Biochemist: A tyrosine on a helix sits at the heart of this site on the gamma subunit of the toluene-4-monooxygenase hydroxylase from Ectopseudomonas mendocina. The binder is an antibody Fv, numbered sequentially along each chain.

The target is: SAFPVHAAFEKDFLVQLVVVDLNDSMDQVAEKVAYHCVNRRVAPREGVMRVRKHRSTELFPRDMTIAESGLNPTEVIDVVFEE

The starting design is: VH: QVQLVQSGAEVKKPGASVKVSCKGSGYKSVVYIVHWVRQAPGQRLEWIGEIDSYELSTKYNQKFKGRVTLTVDISASTAYMELSSLRSEDTAVYYCARYPPYLRSQSMIWGQGTLVTVSS VL: DVVMTQSPLSLPVTPGEPASISCRSSQSLDPSQFNNYLNWYLQKPGQSPQLLIYGVSNRASGVPDRFSGSGSGTDFTLKISRVEAEDVGVYYCMQNLQLPYTFGQGTKVEIK

Backbone model:
């Protein structure tokens, strides 16, 4: 089922509303966010994308679903590259 | 191990249709482009078309106008190419290939190929 | 359709020596801000094609640095600085600027 989030992708200057799914894993959330940002305002790069609540120091596990995350609709998330 | 597994070889008569499947395994990606390419015996590679898994948009080589349909089942991680009104010149190995459009290296993954033989 | 013409079509090489493959397009391939319009693929014997170079000069993941691509306009080149036995196969250039995307005839590289 549809689940809107505001997404801040690493190096992007825009925060965008992206519709994801309650059953999406965090990896799949990251892919959907990246689709809207890479080759538009952000250059593609190699690396593992990770998801967190906006400005949190803790990353969601990659296989955690949106439903498992405790996120509310329209919350702000960050998508960042893992070191 | 991430790989694309295509359906098995097919023998068809002229005028029939064929539907080739291309299933991704070992990776749960939901955002990718799937290209379809064929290679007739002794011939160069020929691009058939592509489908975007996220927008579900397609682009087709006009040469196949009206005879090819590309679809994707995201939940099954499977892309399909259906080619109708088959002719003997459609005899070829058909490949699927996919890549995520947000990666720099464009590490393209190819299926093993599916031989389609069209003979009377 | 954009016609892609490769030269040579057959390229016997000695291991350790350089090799060079030319690809010419029937129309210019220089879009102002997009650089993913000329690609090179390698099809090793009995295998599916694999991406070698994208966007004229960018190596795909896992491709050794002995491979390099260059060119602009209608003239493009793939170079192998020191050919190894594992480099045998058929090399194809491909344009993805205009529909339909089109491939060259292929260049068969083999050890002499």

Structural biologist: That is target Tyr35, surrounded by heavy Val31, Asp52, Tyr54, Glu55 and Pro101. Nearby, target Glu31 hydrogen-bonds to heavy Ser29, Tyr102 and the Val30 backbone. All the structures and binding effects we discuss are computed, not measured.

Biochemist: Heavy Met108, in CDR-H3, has no stable contact with the target. What does Met108 to Ile do to complex formation?

Structural biologist: It is predicted to favour it, and this becomes the best design so far. Isoleucine makes no lasting contact either, so the contacts don't explain the gain.

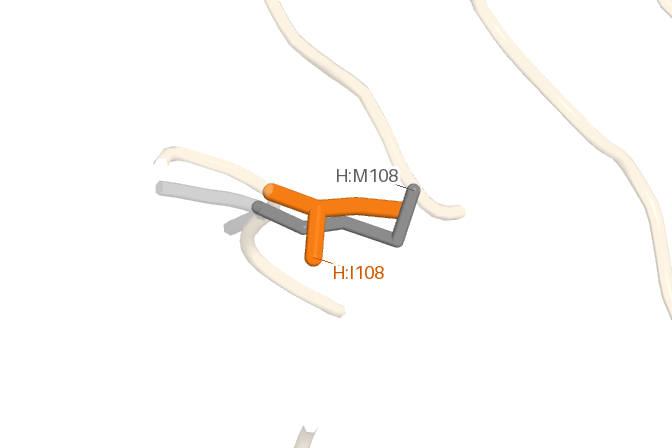
Heavy Met108 to Ile, with the old side chain gray and the new one orange; target residues, otherwise blue, are too distant to appear. These views use one predicted model apiece and draw its polar contacts as dashes; some don't hold up in repeat predictions, and the text doesn't count them.

Biochemist: Light Gln33, in CDR-L1, also has no hold on the target. Would Gln33 to Arg improve our hit?

Structural biologist: No, a setback is predicted, so glutamine stays. The arginine grazes target Arg40 and Arg41, while light Phe34 settles against Arg40. Like charges meeting may be a cost in this pose.

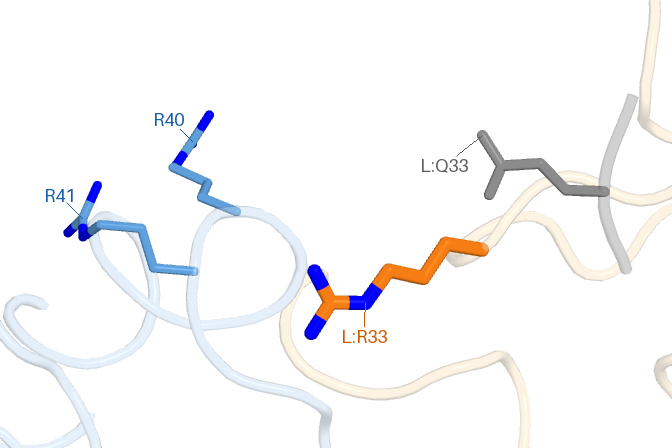
Light Gln33 to Arg near target Arg40 and Arg41, with the old binder overlaid on the new pose.

Biochemist: Does light Asn35 to Gly improve affinity? The asparagine makes no consistent contact.

Structural biologist: No, predicted affinity is steady, and the mutation is left behind. Glycine doesn't engage the target, and new contacts elsewhere, including a salt bridge from heavy Lys28 to target Asp63, bring no net benefit.

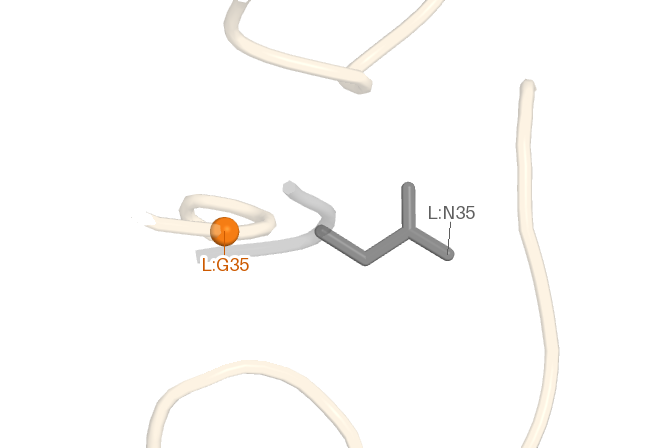
Light Asn35 to Gly, with the old binder overlaid on the new pose.

Biochemist: Take heavy Gln106 to Arg, heavy Ser107 to Arg and light Gln33 to Arg. Only Gln106 has a partner, hydrogen-bonding to target Glu46. Stronger or weaker?

Structural biologist: Weaker in the prediction, so none is kept. Heavy Arg107 forms a salt bridge with target Glu46, but heavy Arg106 only brushes it, and heavy Pro101 comes off target Tyr35. The new charge pair may not repay those losses.

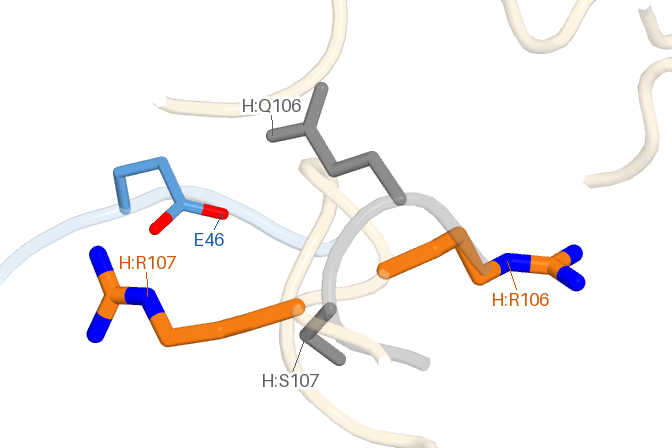
Heavy Gln106 to Arg and Ser107 to Arg, with target Glu46.

Biochemist: Is binding lost with just heavy Ser107 to Arg and light Gln33 to Arg, where neither original residue holds the target?

Structural biologist: Yes, modelled binding declines, and the pair is dropped. Neither arginine finds a stable partner. Heavy Arg104 gains a hydrogen bond to target Asn39 but leaves target Pro44, and heavy Tyr102 loses target Met49, suggesting that CDR-H3 sits less snugly.

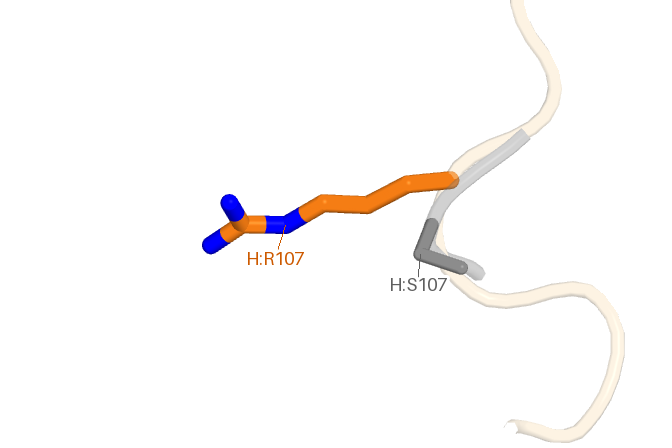
Heavy Ser107 to Arg, with no target residue in range.

Biochemist: How does complex formation respond to heavy Tyr99 to Glu, heavy Ser105 to Gly and light Pro31 to Asp? None has a persistent contact in the best design so far.

Structural biologist: It is predicted to be favoured, and all three carry forward. The new residues make no lasting contacts themselves. Heavy Leu103 now rests on target Glu46, while heavy Pro101 loses its backbone hydrogen bond to target Asn39 and heavy Arg104 leaves target Pro44. Glycine might let the loop resettle, but no single mutation can be credited.

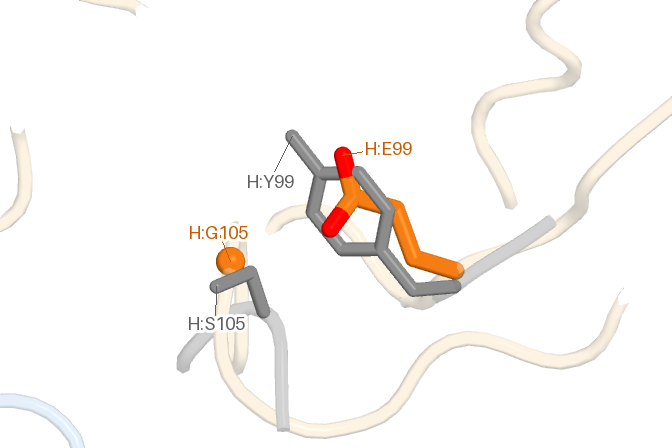
Heavy Tyr99 to Glu and Ser105 to Gly, with no target residue in range.

Biochemist: Light Phe34 now lies against target Asn39 and Ala43. Is Phe34 to Leu an improvement?

Structural biologist: No, it is predicted to be roughly equal, so phenylalanine stays. The smaller leucine gives up those contacts, which suggests they contribute little here.

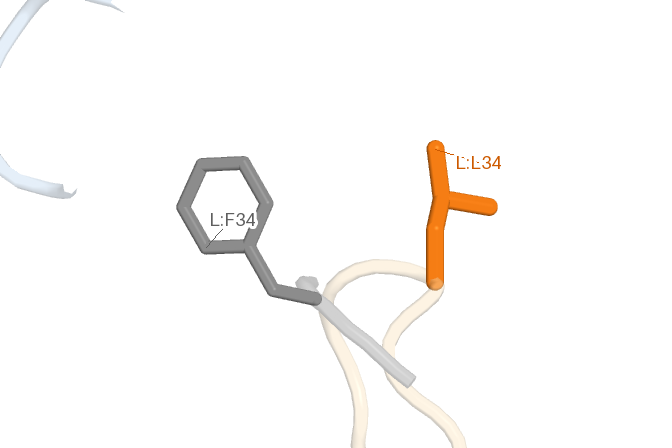
Light Phe34 to Leu, with the old binder overlaid on the new pose.

Biochemist: Heavy Val30 leans on target Gln28, and its backbone bonds to target Glu31. What do you expect for the complex from Val30 to Thr?

Structural biologist: Its formation is predicted to be unaffected, and valine remains. Threonine, similar in size but more polar, only skims target Gln28, Glu31 and Lys32. Heavy Pro101 regains its bond to target Asn39, perhaps compensating.

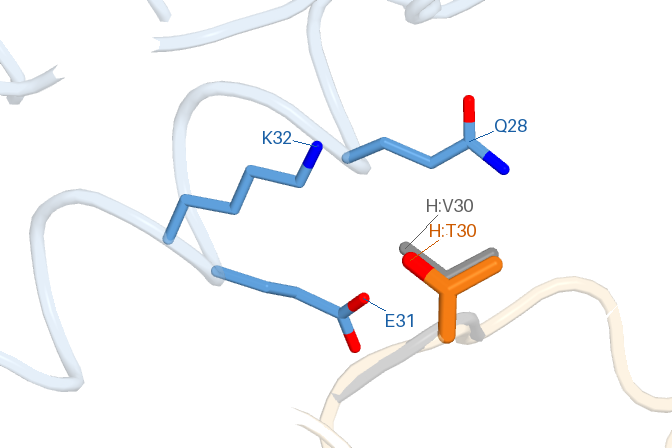
Heavy Val30 to Thr, with target Gln28, Glu31 and Lys32.

Biochemist: Heavy Ser29 hydrogen-bonds to target Glu31, and heavy Val31 nestles among target Glu31, Lys32 and Tyr35. Would Ser29 to Lys with Val31 to Tyr improve our hit?

Structural biologist: No, it is a large predicted setback, and both are discarded. The lysine forms a salt bridge with target Glu31, but the tyrosine keeps only target Lys32. Heavy Lys28, Asp52 and Tyr54 each lose an interaction with the helix too. The ring may be too bulky for valine's niche, though this mutant doesn't isolate it.

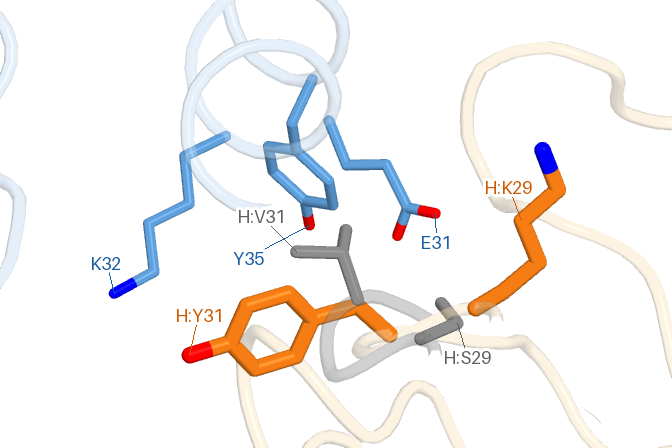
Heavy Val31 to Tyr and Ser29 to Lys, with target Glu31, Lys32 and Tyr35.

Biochemist: Does affinity improve if heavy Val30 to Thr, at the contact with target Gln28 and Glu31, is paired with light Gln33 to Ile, at a position with no partner?

Structural biologist: No, computed affinity holds steady, and neither is adopted. Threonine again makes only glancing contact, and isoleucine nothing lasting. Heavy Lys28 loses its backbone bond to target Gln28, and heavy Val31 leaves target Lys32, apparently at little cost.

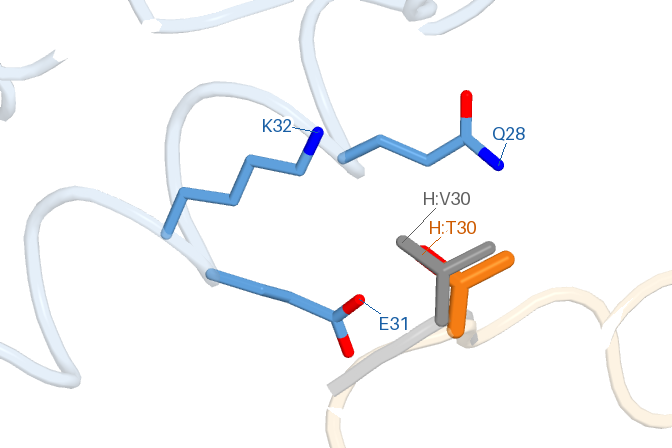
Heavy Val30 to Thr beside target Gln28, Glu31 and Lys32.

Biochemist: Heavy Tyr102 bonds to target Glu31 and lies across target Ala34, Val38 and Met49. Combine Tyr102 to His with heavy Val31 to Lys, replacing the valine against target Glu31, Lys32 and Tyr35. Stronger or weaker?

Structural biologist: Far weaker by prediction, and neither is kept. No reliable pose emerges, so the new contacts can't be read. Plausibly, a smaller polar ring and a long charged side chain are poor substitutes for the original nonpolar packing.

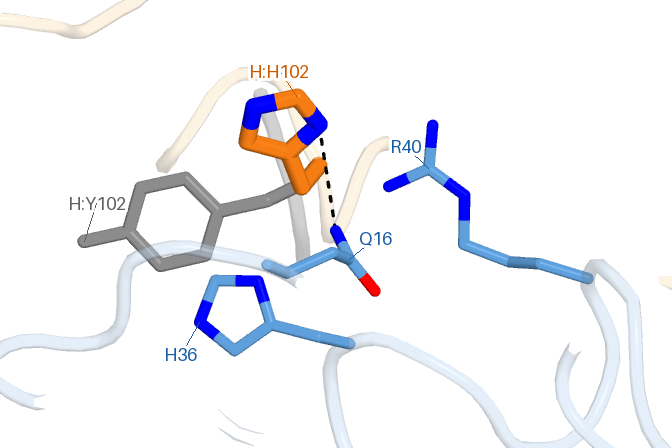
Heavy Tyr102 to His with target Gln16, His36 and Arg40, the old binder overlaid on the new pose.

Biochemist: Is binding lost with heavy Asp52 to Thr, Tyr102 to Asn and Leu103 to Ile? The aspartate bonds to target Tyr35, the tyrosine covers the patch around target Val38, and the leucine touches target Glu46.

Structural biologist: Yes, predicted binding falls steeply, and the mutant is set aside. Its pose is also too uncertain to interpret. Both this mutant and the previous one remove heavy Tyr102, which hints that it is an anchor, although neither changes it alone.

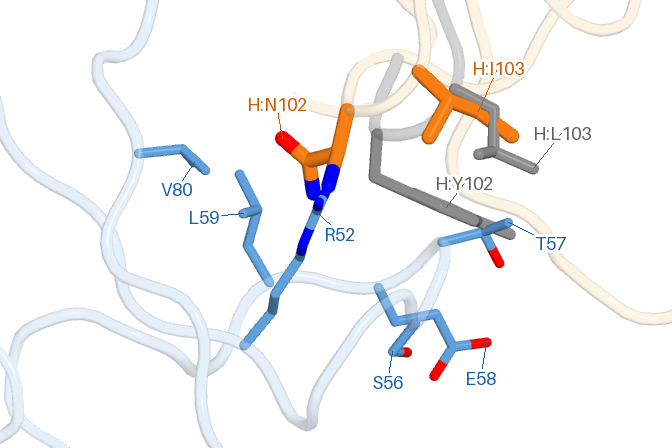
Heavy Tyr102 to Asn and Leu103 to Ile with target Arg52, Ser56 through Leu59 and Val80, the old binder overlaid on the new pose.

Biochemist: Heavy Ser29 and Glu55 hydrogen-bond to target Glu31 and Tyr35 respectively. What do Ser29 to Asn and Glu55 to Val do to complex formation?

Structural biologist: They are predicted to disfavour it, so both are dropped. Asparagine keeps the bond to target Glu31, while valine touches target Tyr35 without one. Heavy Tyr27 picks up target Asp27, and light Phe34 target Arg40. The contacts don't reveal which mutation is responsible.

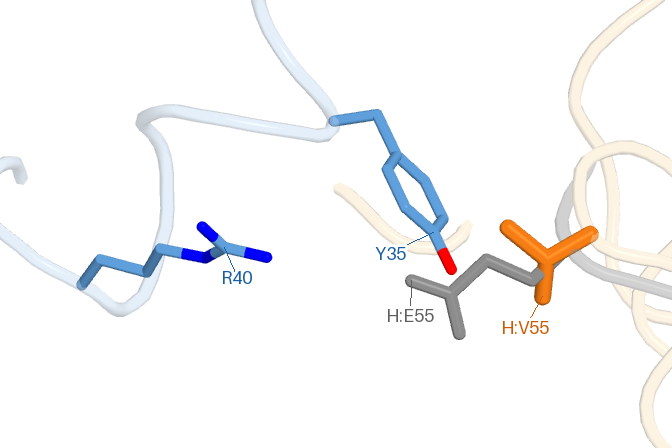
Heavy Glu55 to Val, with target Tyr35 and Arg40.

Biochemist: Is heavy Glu55 to Ile alone an improvement, given that the glutamate both bonds to and presses against target Tyr35?

Structural biologist: No, the prediction is roughly equal, and glutamate stays. Isoleucine keeps the packing without the hydrogen bond. That bond therefore seems dispensable, and its loss alone is unlikely to explain the previous mutant.

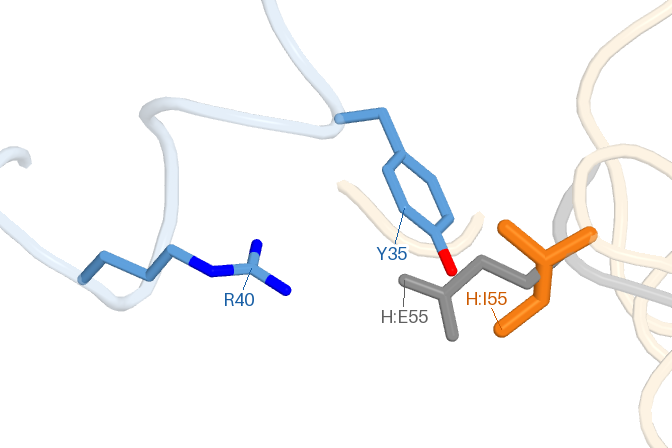
Heavy Glu55 to Ile, with target Tyr35 and Arg40.

Biochemist: Would light Gln33 to Arg with light Val56 to Ile, in CDR-L2, improve our hit? Neither original residue engages the target consistently.

Structural biologist: Yes, an improvement is predicted, and both join the best design so far. Neither new residue makes a stable contact that would explain it. The arginine alone fares worse in an earlier background, so the difference could lie in the isoleucine or in the mutations adopted since.

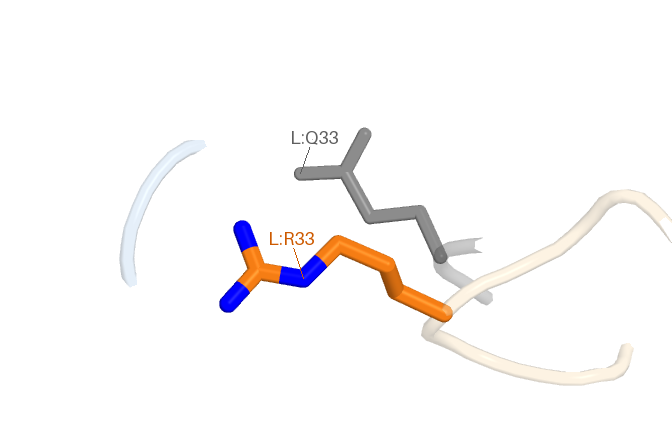
Light Gln33 to Arg, with no target residue in range.

Biochemist: Heavy Tyr54 lies against target Lys32, Tyr35 and His36, hydrogen-bonding to the histidine, and heavy Pro101 touches target Tyr35. Does Tyr54 to Trp with Pro101 to Ile improve affinity?

Structural biologist: No, predicted affinity drops sharply, and neither is retained. Both still reach target Tyr35, but tryptophan loses target His36, and heavy Asp52 loses its bond to Tyr35. Heavy Lys28 and Val31 also give up helix contacts. Despite gains elsewhere, the larger side chains may distort the fit around the target's tyrosine.

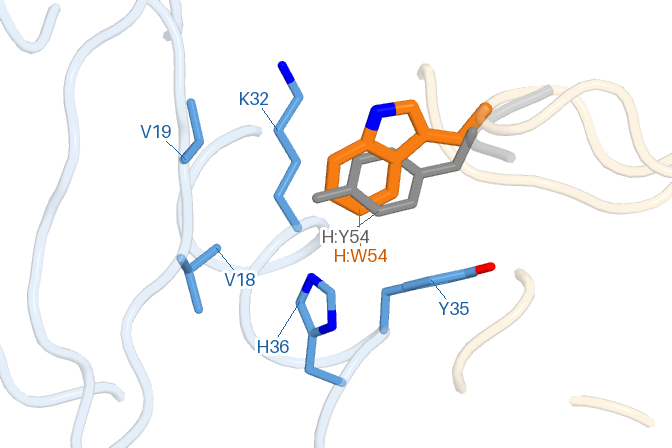
Heavy Tyr54 to Trp, with target Val18, Val19, Lys32, Tyr35 and His36.

Biochemist: Consider heavy Val30 to Thr, heavy Ser107 to Arg and light Tyr37 to Asp. Only the valine has regular partners, target Gln28 and Glu31. Stronger or weaker?

Structural biologist: Neither; modelled binding is about equal, so none carries forward. The arginine forms a salt bridge with target Glu46, and heavy Tyr27 bonds to target Asp27. Threonine sits loosely, however, and heavy Gln106 leaves target Pro44, so gains and losses may cancel.

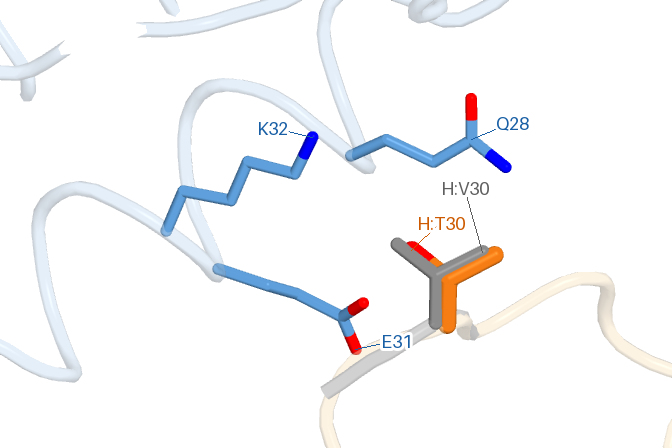
Heavy Val30 to Thr near target Gln28, Glu31 and Lys32.

Biochemist: Heavy Leu103 rests on target Arg45 and Glu46, and light Phe34 on target Asn39, Val42, Ala43 and Pro44. Is binding lost with Leu103 to Met and Phe34 to Tyr?

Structural biologist: Yes, it is expected to decline, and both are dropped. Methionine keeps leucine's contacts, but tyrosine no longer holds the target loop. Its added hydroxyl may suit that largely nonpolar surface poorly, though the two mutations aren't separated.

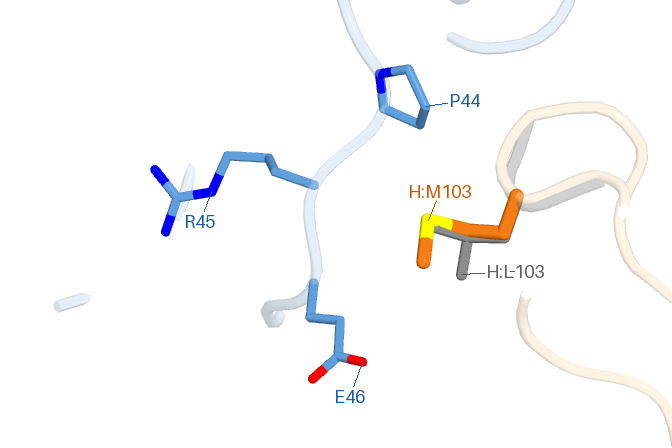
Heavy Leu103 to Met, with target Pro44, Arg45 and Glu46.

Biochemist: Which design is best overall?

Structural biologist: The one with heavy Tyr99 to Glu, Ser105 to Gly and Met108 to Ile, plus light Pro31 to Asp, Gln33 to Arg and Val56 to Ile. It is predicted to bind far better than the start, with moderate confidence in the interface.

Its sequence is: VH: QVQLVQSGAEVKKPGASVKVSCKGSGYKSVVYIVHWVRQAPGQRLEWIGEIDSYELSTKYNQKFKGRVTLTVDISASTAYMELSSLRSEDTAVYYCAREPPYLRGQSIIWGQGTLVTVSS VL: DVVMTQSPLSLPVTPGEPASISCRSSQSLDDSRFNNYLNWYLQKPGQSPQLLIYGISNRASGVPDRFSGSGSGTDFTLKISRVEAEDVGVYYCMQNLQLPYTFGQGTKVEIK

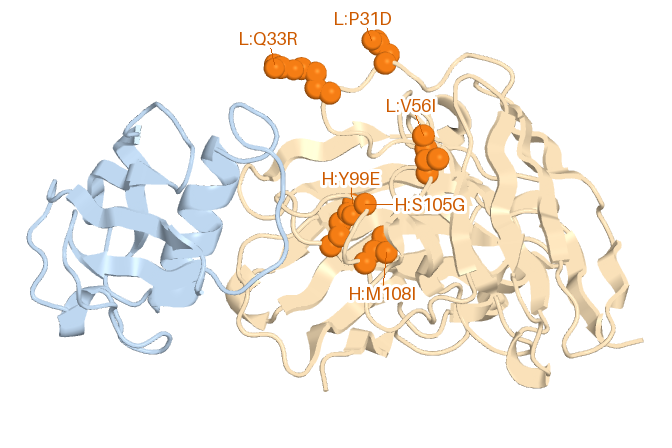
The final complex, with the target pale blue, the binder pale orange and the side chains that differ from the start as orange spheres.

Biochemist: What does this target want from a binder?

Structural biologist: The predictions favour a close fit around target Tyr35: compact side chains at heavy Val31 and Pro101, a hydrogen-bond acceptor at heavy Asp52, and heavy Tyr54 reaching target His36. Heavy position 55 accepts glutamate or isoleucine. They also favour hydrogen bonds to target Glu31 from heavy Ser29, the Val30 backbone and Tyr102, whose ring covers target Ala34, Val38 and Met49. Nonpolar heavy Leu103 and light Phe34 cover the adjoining target loop.

They argue against bulk or charge at heavy 31, smaller polar residues at heavy 102, and enlarging heavy 54 and 101 together, though all that evidence comes from combined mutations. Added salt bridges bring no predicted gain in the mutants that form them. Every improvement comes from positions without stable target contacts, so the predictions favour preserving the core and varying the residues around it.